# Side-chain changes in a nanobody designed against a GreA/GreB C-terminal domain protein

The target was a transcription elongation factor GreA/GreB C-terminal domain-containing protein from an unclassified Bacteriovorax.

Target sequence: MDKSLIIDKIVQGIDTEVTMAGDEATKGALLSEKDMYEEISLDDKSGKVQIGSVVRLNYNGKINTYFLAPSGMGNIMKVGNEAVVVISVFSTLGDAILQSEKGDEVVIDMRGQERKYLVEEII

Starting nanobody, numbered sequentially along the chain: EVQLVESGGGLVQPGGSLRLSCAASDYTPSINPMGWYRQAPGKGREFVAAISSLGLTRYADSVKGRFTISRDNSKNTVYLQMNSLRAEDTAVYYCAAYGLLGGVADYWGQGTQVTVSS

The two are predicted to dock like this:
């Protein structure tokens, strides 16, 4: 999984939206978002989930791949033959996995319903 | 059901300060992310600030250095301290809770009006 490719694709999408923006406030917000992606460090060696991590989570036996981003709306992008869900560090799931390590069980309580995710891999 | 109640809005002169509060139920800010958004007349809602459960904060560029998001875990309350207010800050301010995957915040309060005028 090439993390720089994920960031490049997101930045290209933002650049396209900047060219299509109808007002300066929208353009300014998009450029601010772009800066957040360009500031992501790709050489973190902590072994912990950080902004910029690609994380494989197991939920009820199904493994999905997530990219932890400074923004994001749960949109799915295709990287090679793999679907990657882009989630915000400010999402409930993204917030819960931040700083977790491989093998950790992350428990989220959503309106009284527990969801348990196993951190299978951090890339 | 997540319920969010904003308070602390009002009329203030340019250069003044206000502190907004957001009381949350069925959504614990100390272990969940929260955000503030605003909507001026005739415009869409725009991001203002967010705070993560670990204390990570993010601000819109237009408010950096003037606004501070914080929380009080003992009261399940998130705050927005707004200093050096300008006429362009006039808007309805909304407290928001984020969904599972992020994106558009899924739960909103009813809003509190902030008016900055001489």
């Amino acid at each position: 999984m090439d993390k720089s490719l994920i960031i490049d694709k997101i930045v290209q999408g933002i650049d396209t939206e900047v060219t299509m923006a109808g007002d300066e406030a929208t353009k300014g917000a998009l450029l601010s978002e772009k800066d957040m992606y360009e500031e992501i460090s790709l050489d973190d060696k902590s072994g912990k989930v950080q902004i910029g991590s690609v994380v494989r989570l197991n939920y009820n036996g199904k493994i999905n791949t997530y990219f932890l981003a400074p923004s994001g709306m749960g949109n799915i992008m295709k990287v090679g033959n793999e679907a990657v869900v882009v989630i915000s560090v400010f999402s409930t799931l993204g917030d819960a996995i931040l700083q977790s390590e491989k093998g950790d069980e992350v428990v989220i309580d959503m309106r009284g319903q527990e969801r348990k995710y196993l951190v299978e891999e951090i890339i | 059901e997540v319920q969010l109640v904003e308070s602390g809005g009002g009329l203030v002169q340019p250069g003044g300060s206000l502190r907004l509060s957001c009381a949350a139920s069925d959504y614990t800010p100390s272990i969940n992310p929260m955000g503030w958004y605003r909507q001026a007349p005739g415009k869409g809602r725009e991001f203002v600030a967010a705070i993560s459960s670990l204390g990570l904060t993010r601000y819109a560029d237009s408010v950096k250095g003037r606004f501070t998001i914080s929380r009080d875990n003992s009261k399940n309350t998130v705050y927005l301290q707004m200093n050096s207010l300008r006429a362009e800050d006039t808007a309805v301010y909304y407290c928001a809770a984020y969904g599972l995957l992020g994106g558009v915040a899924d739960y909103w309060g009813q809003g509190t009006q902030v008016t900055v005028s001489s």

All structures and binding effects described here were predicted by computation, not measured in a laboratory.

## 1. S53E

With S53E in CDR2, predicted affinity fell sharply. The binder's Ser53 had hydrogen-bonded to the target's helical Asp95 through both backbone and side chain, whereas the variant could not be placed reliably. Glutamate probably set a negative charge against Asp95 while removing a well-suited hydroxyl donor.

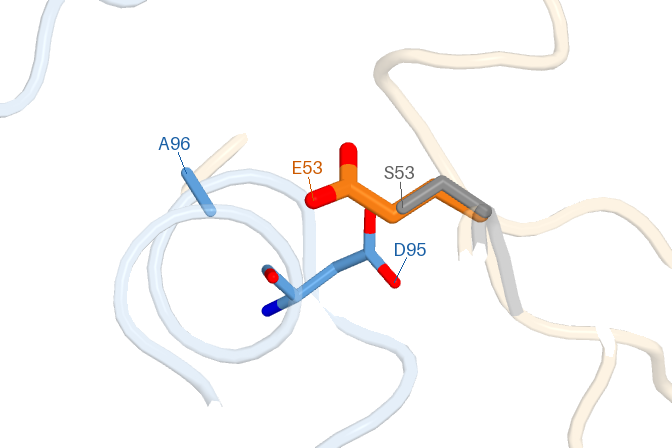
S53E near target Asp95 and Ala96, with the variant overlaid on the earlier design's pose (old side chain gray, new orange, target residues blue). Throughout, dashed lines are the polar contacts of just the one model drawn; a bond that most other predictions lack is treated as absent in the text.

## 2. I51L+S52L

The CDR2 pair I51L+S52L was strongly disfavored by the calculation. The binder's Ser52 had rested against Phe90 in a target loop, which Ile51 only grazed. No dependable binding arrangement emerged for the variant. Leucine may have been too bulky at position 52, although the effects of the two changes could not be separated.

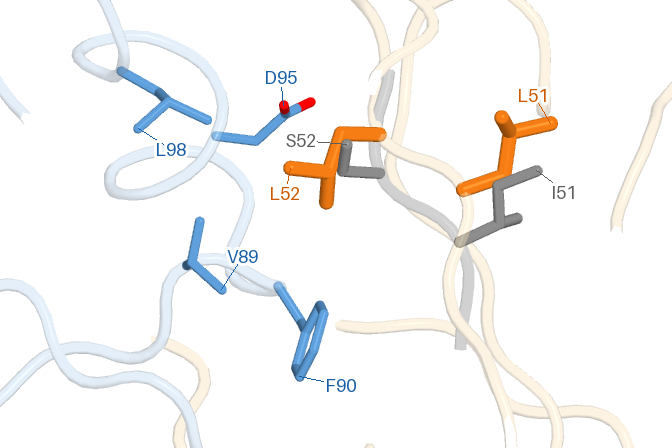
I51L+S52L beside target Val89, Phe90, Asp95 and Leu98.

## 3. L54H

L54H in CDR2 raised predicted affinity substantially. The binder's Leu54 had lain against target Leu98 and Gln99. Histidine kept the Leu98 contact, settled against Asp95, and hydrogen-bonded to the Asp95 side chain and the backbones of Asp95 and Leu98. Its ring apparently supplied polar bonding that leucine could not, while still covering the surface. This variant became the working design.

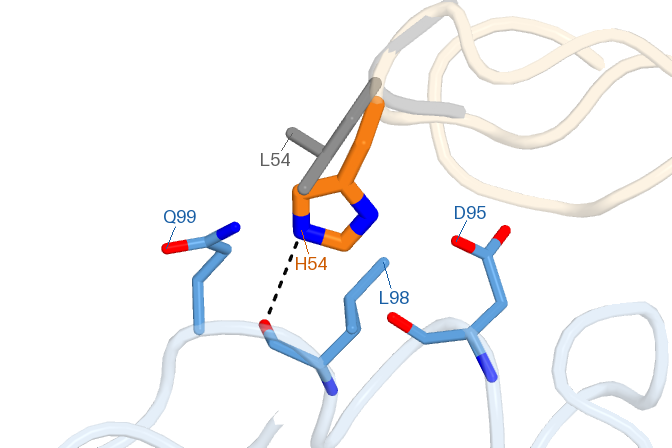
L54H with target Asp95, Leu98 and Gln99.

## 4. I51Y+L100W

I51Y+L100W, spanning CDR2 and CDR3, was expected to be a much weaker binder. Tyr51, like isoleucine, only brushed target Phe90. Trp100 kept leucine's contacts with target Leu93 and Met110 and reached Ile108, Arg115 and Tyr117, but lost the backbone hydrogen bond to Ser91.

The binder's His54 and Gly103 also lost their bonds to the backbones of target Leu98 and Gly72, respectively. The added bulk may have shifted the loops, though neither change was tested alone.

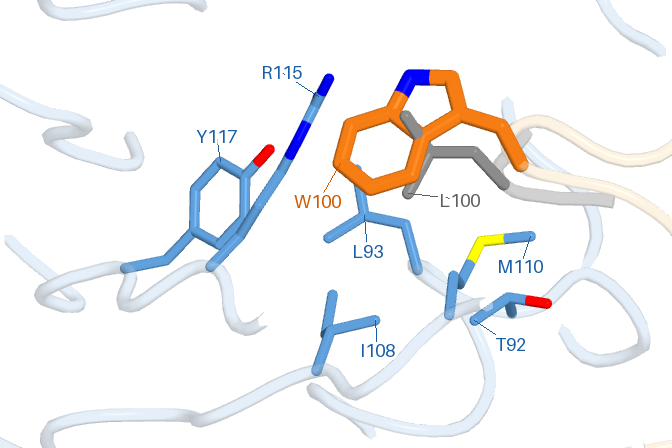
L100W among target Thr92, Leu93, Ile108, Met110, Arg115 and Tyr117.

## 5. Y98W

Predicted affinity was essentially unchanged by Y98W in CDR3. Tryptophan preserved tyrosine's contact with target Phe90 and its backbone hydrogen bond to Thr92, suggesting that either aromatic ring could serve. Elsewhere, the binder's Tyr107 gained packing against target Arg111, while Pro33 lost contact with Thr92. The change was not retained.

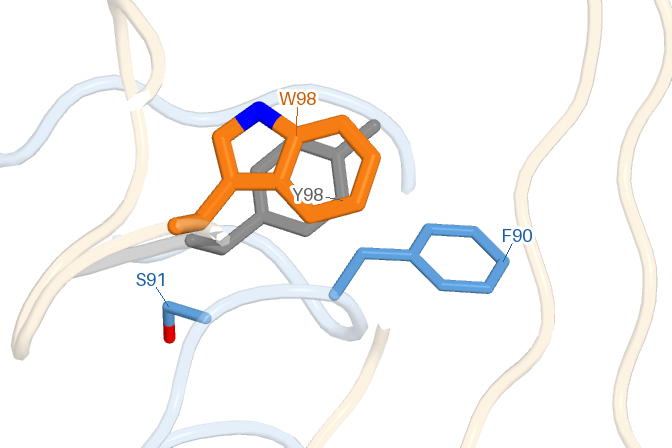
Y98W next to target Phe90 and Ser91.

## 6. S52D

S52D made the nanobody far less likely to bind, by the model. Serine had sat against target Phe90, but with aspartate the complex had no well-defined arrangement. A carboxylate is poorly suited to lie between an aromatic ring and the target's acidic Asp95. Together with the earlier leucine variant, this suggested that position 52 had little room beyond serine.

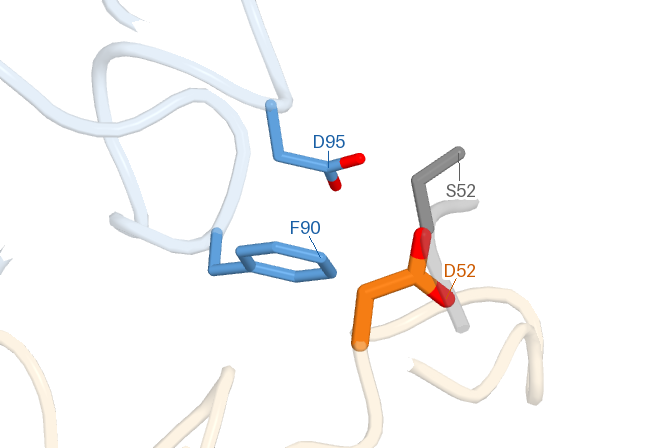
S52D near target Phe90 and Asp95.

## 7. A50V

Predicted affinity decreased with A50V in CDR2. Valine touched target Phe90 as alanine had, but the binder's Tyr98 lost its own contact with that ring, despite a new backbone bond between binder Leu100 and target Thr92. The branched side chain may have crowded the space around Phe90.

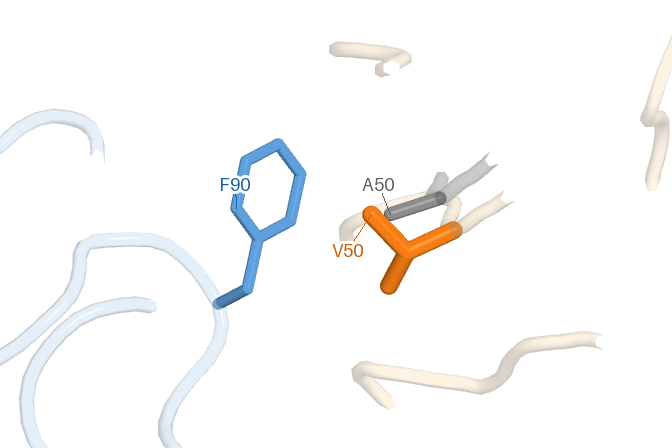
A50V beside target Phe90.

## 8. L56F

The calculation disfavored L56F in CDR2. The binder's Leu56 had covered target Val89 and Phe90, whereas phenylalanine lay against Leu98 instead. Hydrogen bonds from binder Arg58 to the target's Pro70 backbone and from binder Tyr98 to Thr92 disappeared, as did the contact between binder Pro33 and Thr92. The rigid ring probably fitted this hydrophobic patch less well than leucine.

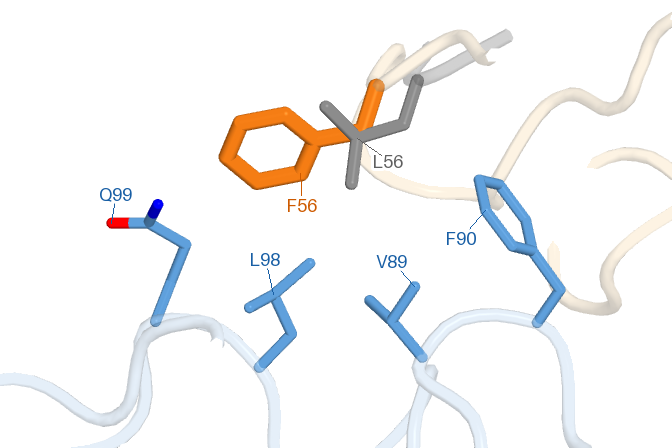
L56F with target Val89, Phe90, Leu98 and Gln99.

## 9. Y107K

Y107K in CDR3 increased predicted affinity. The binder's Tyr107 had hydrogen-bonded to target Arg111, while lysine had no persistent partner. Binder Pro33 also lost contact with target Thr92, and His54 lost its bond to the Asp95 backbone. These contacts did not explain the gain, but they suggested that the Arg111 bond was dispensable. The working design now carried L54H+Y107K.

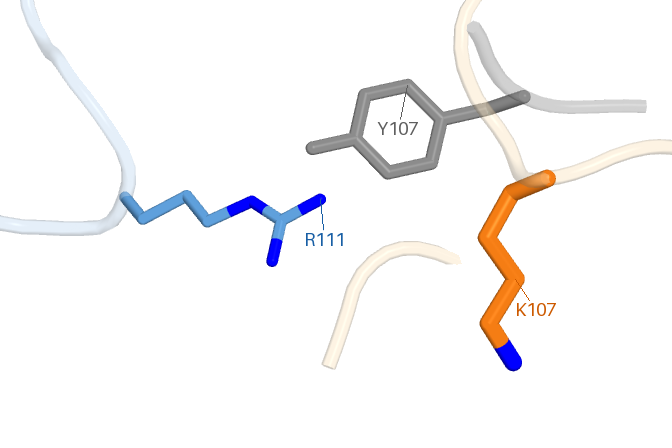
Y107K near target Arg111.

## 10. H54V

H54V caused a large fall in predicted affinity. The binder's His54 had contacted target Asp95, Leu98 and Gln99, hydrogen-bonding to Asp95 and the Leu98 backbone. Valine retained only a marginal contact with Asp95. Being short and nonpolar, it apparently could neither reach across this surface nor bond to it.

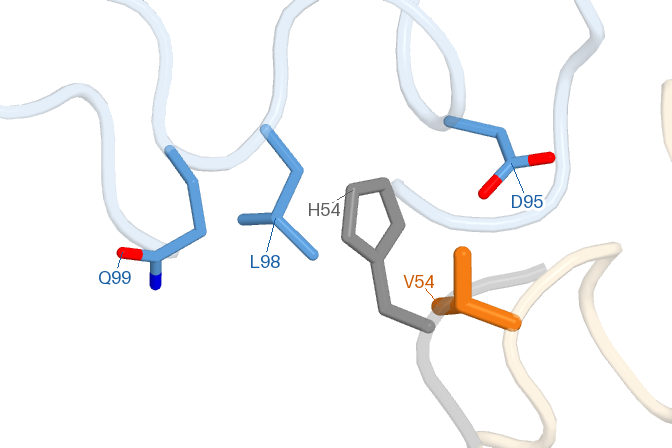
H54V with target Asp95, Leu98 and Gln99.

## 11. H54L+Y98F

The H54L+Y98F variant was less likely to bind, by the model. Leucine still reached target Leu98 and Gln99 but lacked histidine's hydrogen bonds, while the binder's Phe98 met target Phe90 just as tyrosine had. Given variant 3, the loss of histidine was the likelier cause, although a contribution from Y98F could not be excluded.

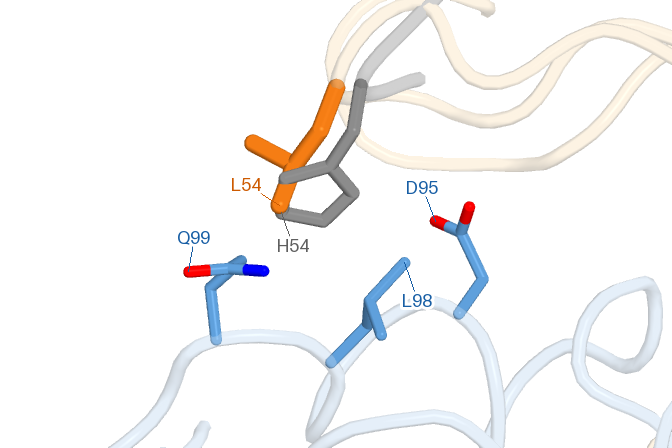
H54L with target Asp95, Leu98 and Gln99.

## 12. I51M+G103S

Predicted affinity fell with I51M+G103S, in CDR2 and CDR3. Both positions stayed peripheral: Met51 skimmed target Phe90, and Ser103 skimmed Met73, where glycine had lightly touched Gly72 and Met73.

Binder Leu101 gained a backbone bond to target Gly74, but Leu100 lost its bond to Ser91, and His54 lost its Leu98 backbone bond and Gln99 contact. Replacing a flexible glycine may have reshaped CDR3, but neither change was isolated.

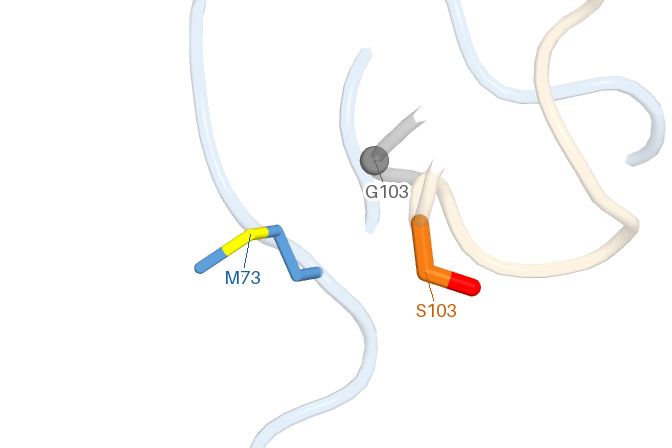
G103S beside target Met73.

## 13. R58S

R58S in CDR2 was expected to give a weaker binder. The binder's Arg58 had stretched across target Met36, Pro70 and Phe90 and hydrogen-bonded to the Pro70 backbone. Serine kept only the Phe90 contact, presumably being too short for the rest. Binder His54 also lost its Leu98 backbone bond and Gln99 contact.

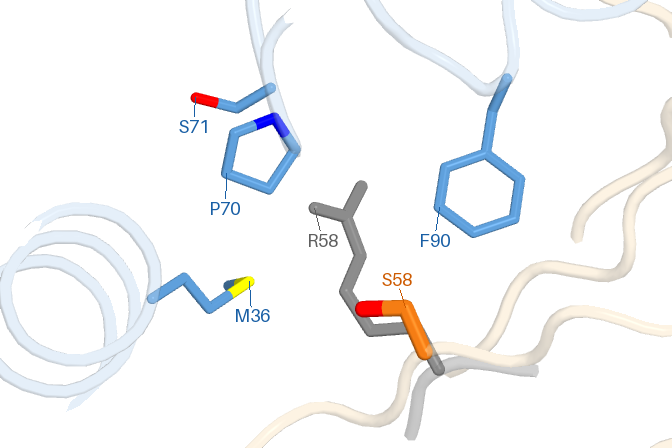
R58S with target Met36, Pro70, Ser71 and Phe90.

## 14. I31T+L101F

Predicted affinity rose with I31T+L101F, in CDR1 and CDR3. Threonine, like isoleucine, made only glancing contact with target Asp95. The binder's Phe101 kept leucine's contacts with the target's strand residues Gly74 and Ile87 and its backbone bond to Ser88, and additionally reached Leu93. Fuller coverage of this hydrophobic patch was a plausible explanation, though credit could not be assigned to either change alone. Both entered the working design.

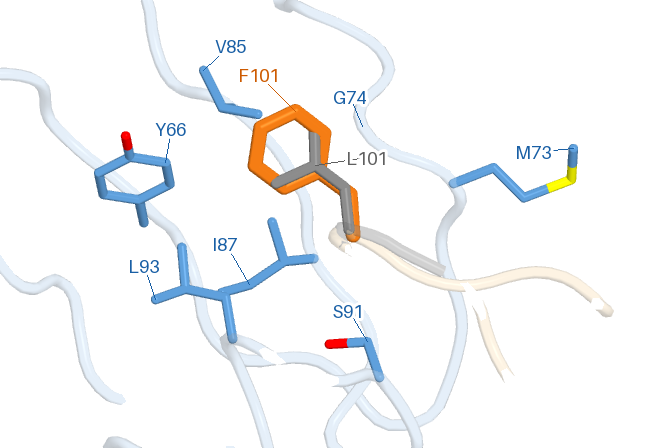
L101F among target Tyr66, Met73, Gly74, Val85, Ile87, Ser91 and Leu93.

## 15. L56R+G102E

L56R+G102E, in CDR2 and CDR3, lowered predicted affinity sharply. The binder's Leu56 had rested on target Val89 and Phe90, and Gly102 had lain in light contact with Gly72, Met73, Ser88, Phe90 and Ser91. The variant's position on the target was uncertain. Either a charge on the hydrophobic patch or a long acidic side chain in glycine's narrow space could have been responsible.

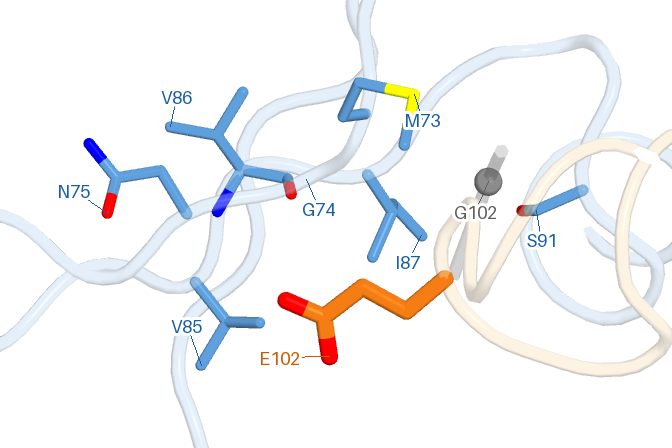
G102E among target Met73, Gly74, Asn75, Val85, Val86, Ile87 and Ser91.

## Final design and target preferences

The best design overall was variant 14, carrying I31T+L54H+L101F+Y107K. Its interface was modelled with confidence, and it was expected to be a much stronger binder than the starting nanobody.

Final sequence: EVQLVESGGGLVQPGGSLRLSCAASDYTPSTNPMGWYRQAPGKGREFVAAISSHGLTRYADSVKGRFTISRDNSKNTVYLQMNSLRAEDTAVYYCAAYGLFGGVADKWGQGTQVTVSS

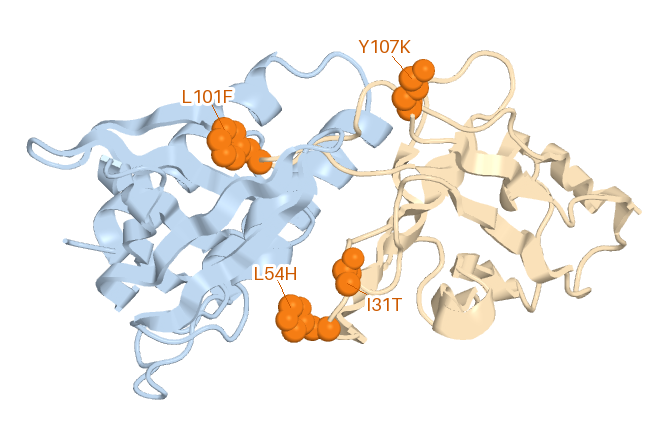
The final complex, with the target pale blue, the binder pale orange and side chains that differ from the start as orange spheres.

The modelled interface centered on target Phe90 and Asp95. Binder Pro33, Ala50, Ser52, Leu56, Arg58 and Tyr98 surrounded Phe90. Here the predictions favored small residues at 50 and 52, leucine at 56, and a long arginine at 58 that also reached target Met36 and Pro70. Tyrosine and tryptophan served about equally at 98. Beside Asp95, they favored hydrogen-bond donors, namely Ser53 and His54, the latter giving the largest predicted gain from a single change.

In CDR3, binder Gly99, Leu100 and Phe101 made backbone bonds to target Thr92, Ser91, Leu93 and Ser88, with the hydrophobic side chains at 100 and 101 covering Met110, Ile87 and Leu93. Phe101 was favored in combination with Thr31, and lysine was preferred to tyrosine at 107 for reasons that remained unclear.

The predictions argued against acidic residues at 52 or 53, leucine or valine at 54, extra bulk at 50 or 56, and serine at 58. Tryptophan at 100 and replacements of Ile51, Gly102 or Gly103 were also disfavored, although only in paired changes. Overall, the calculation favored a close fit around the target's Phe90, donors facing Asp95, and intact backbone bonding along CDR3.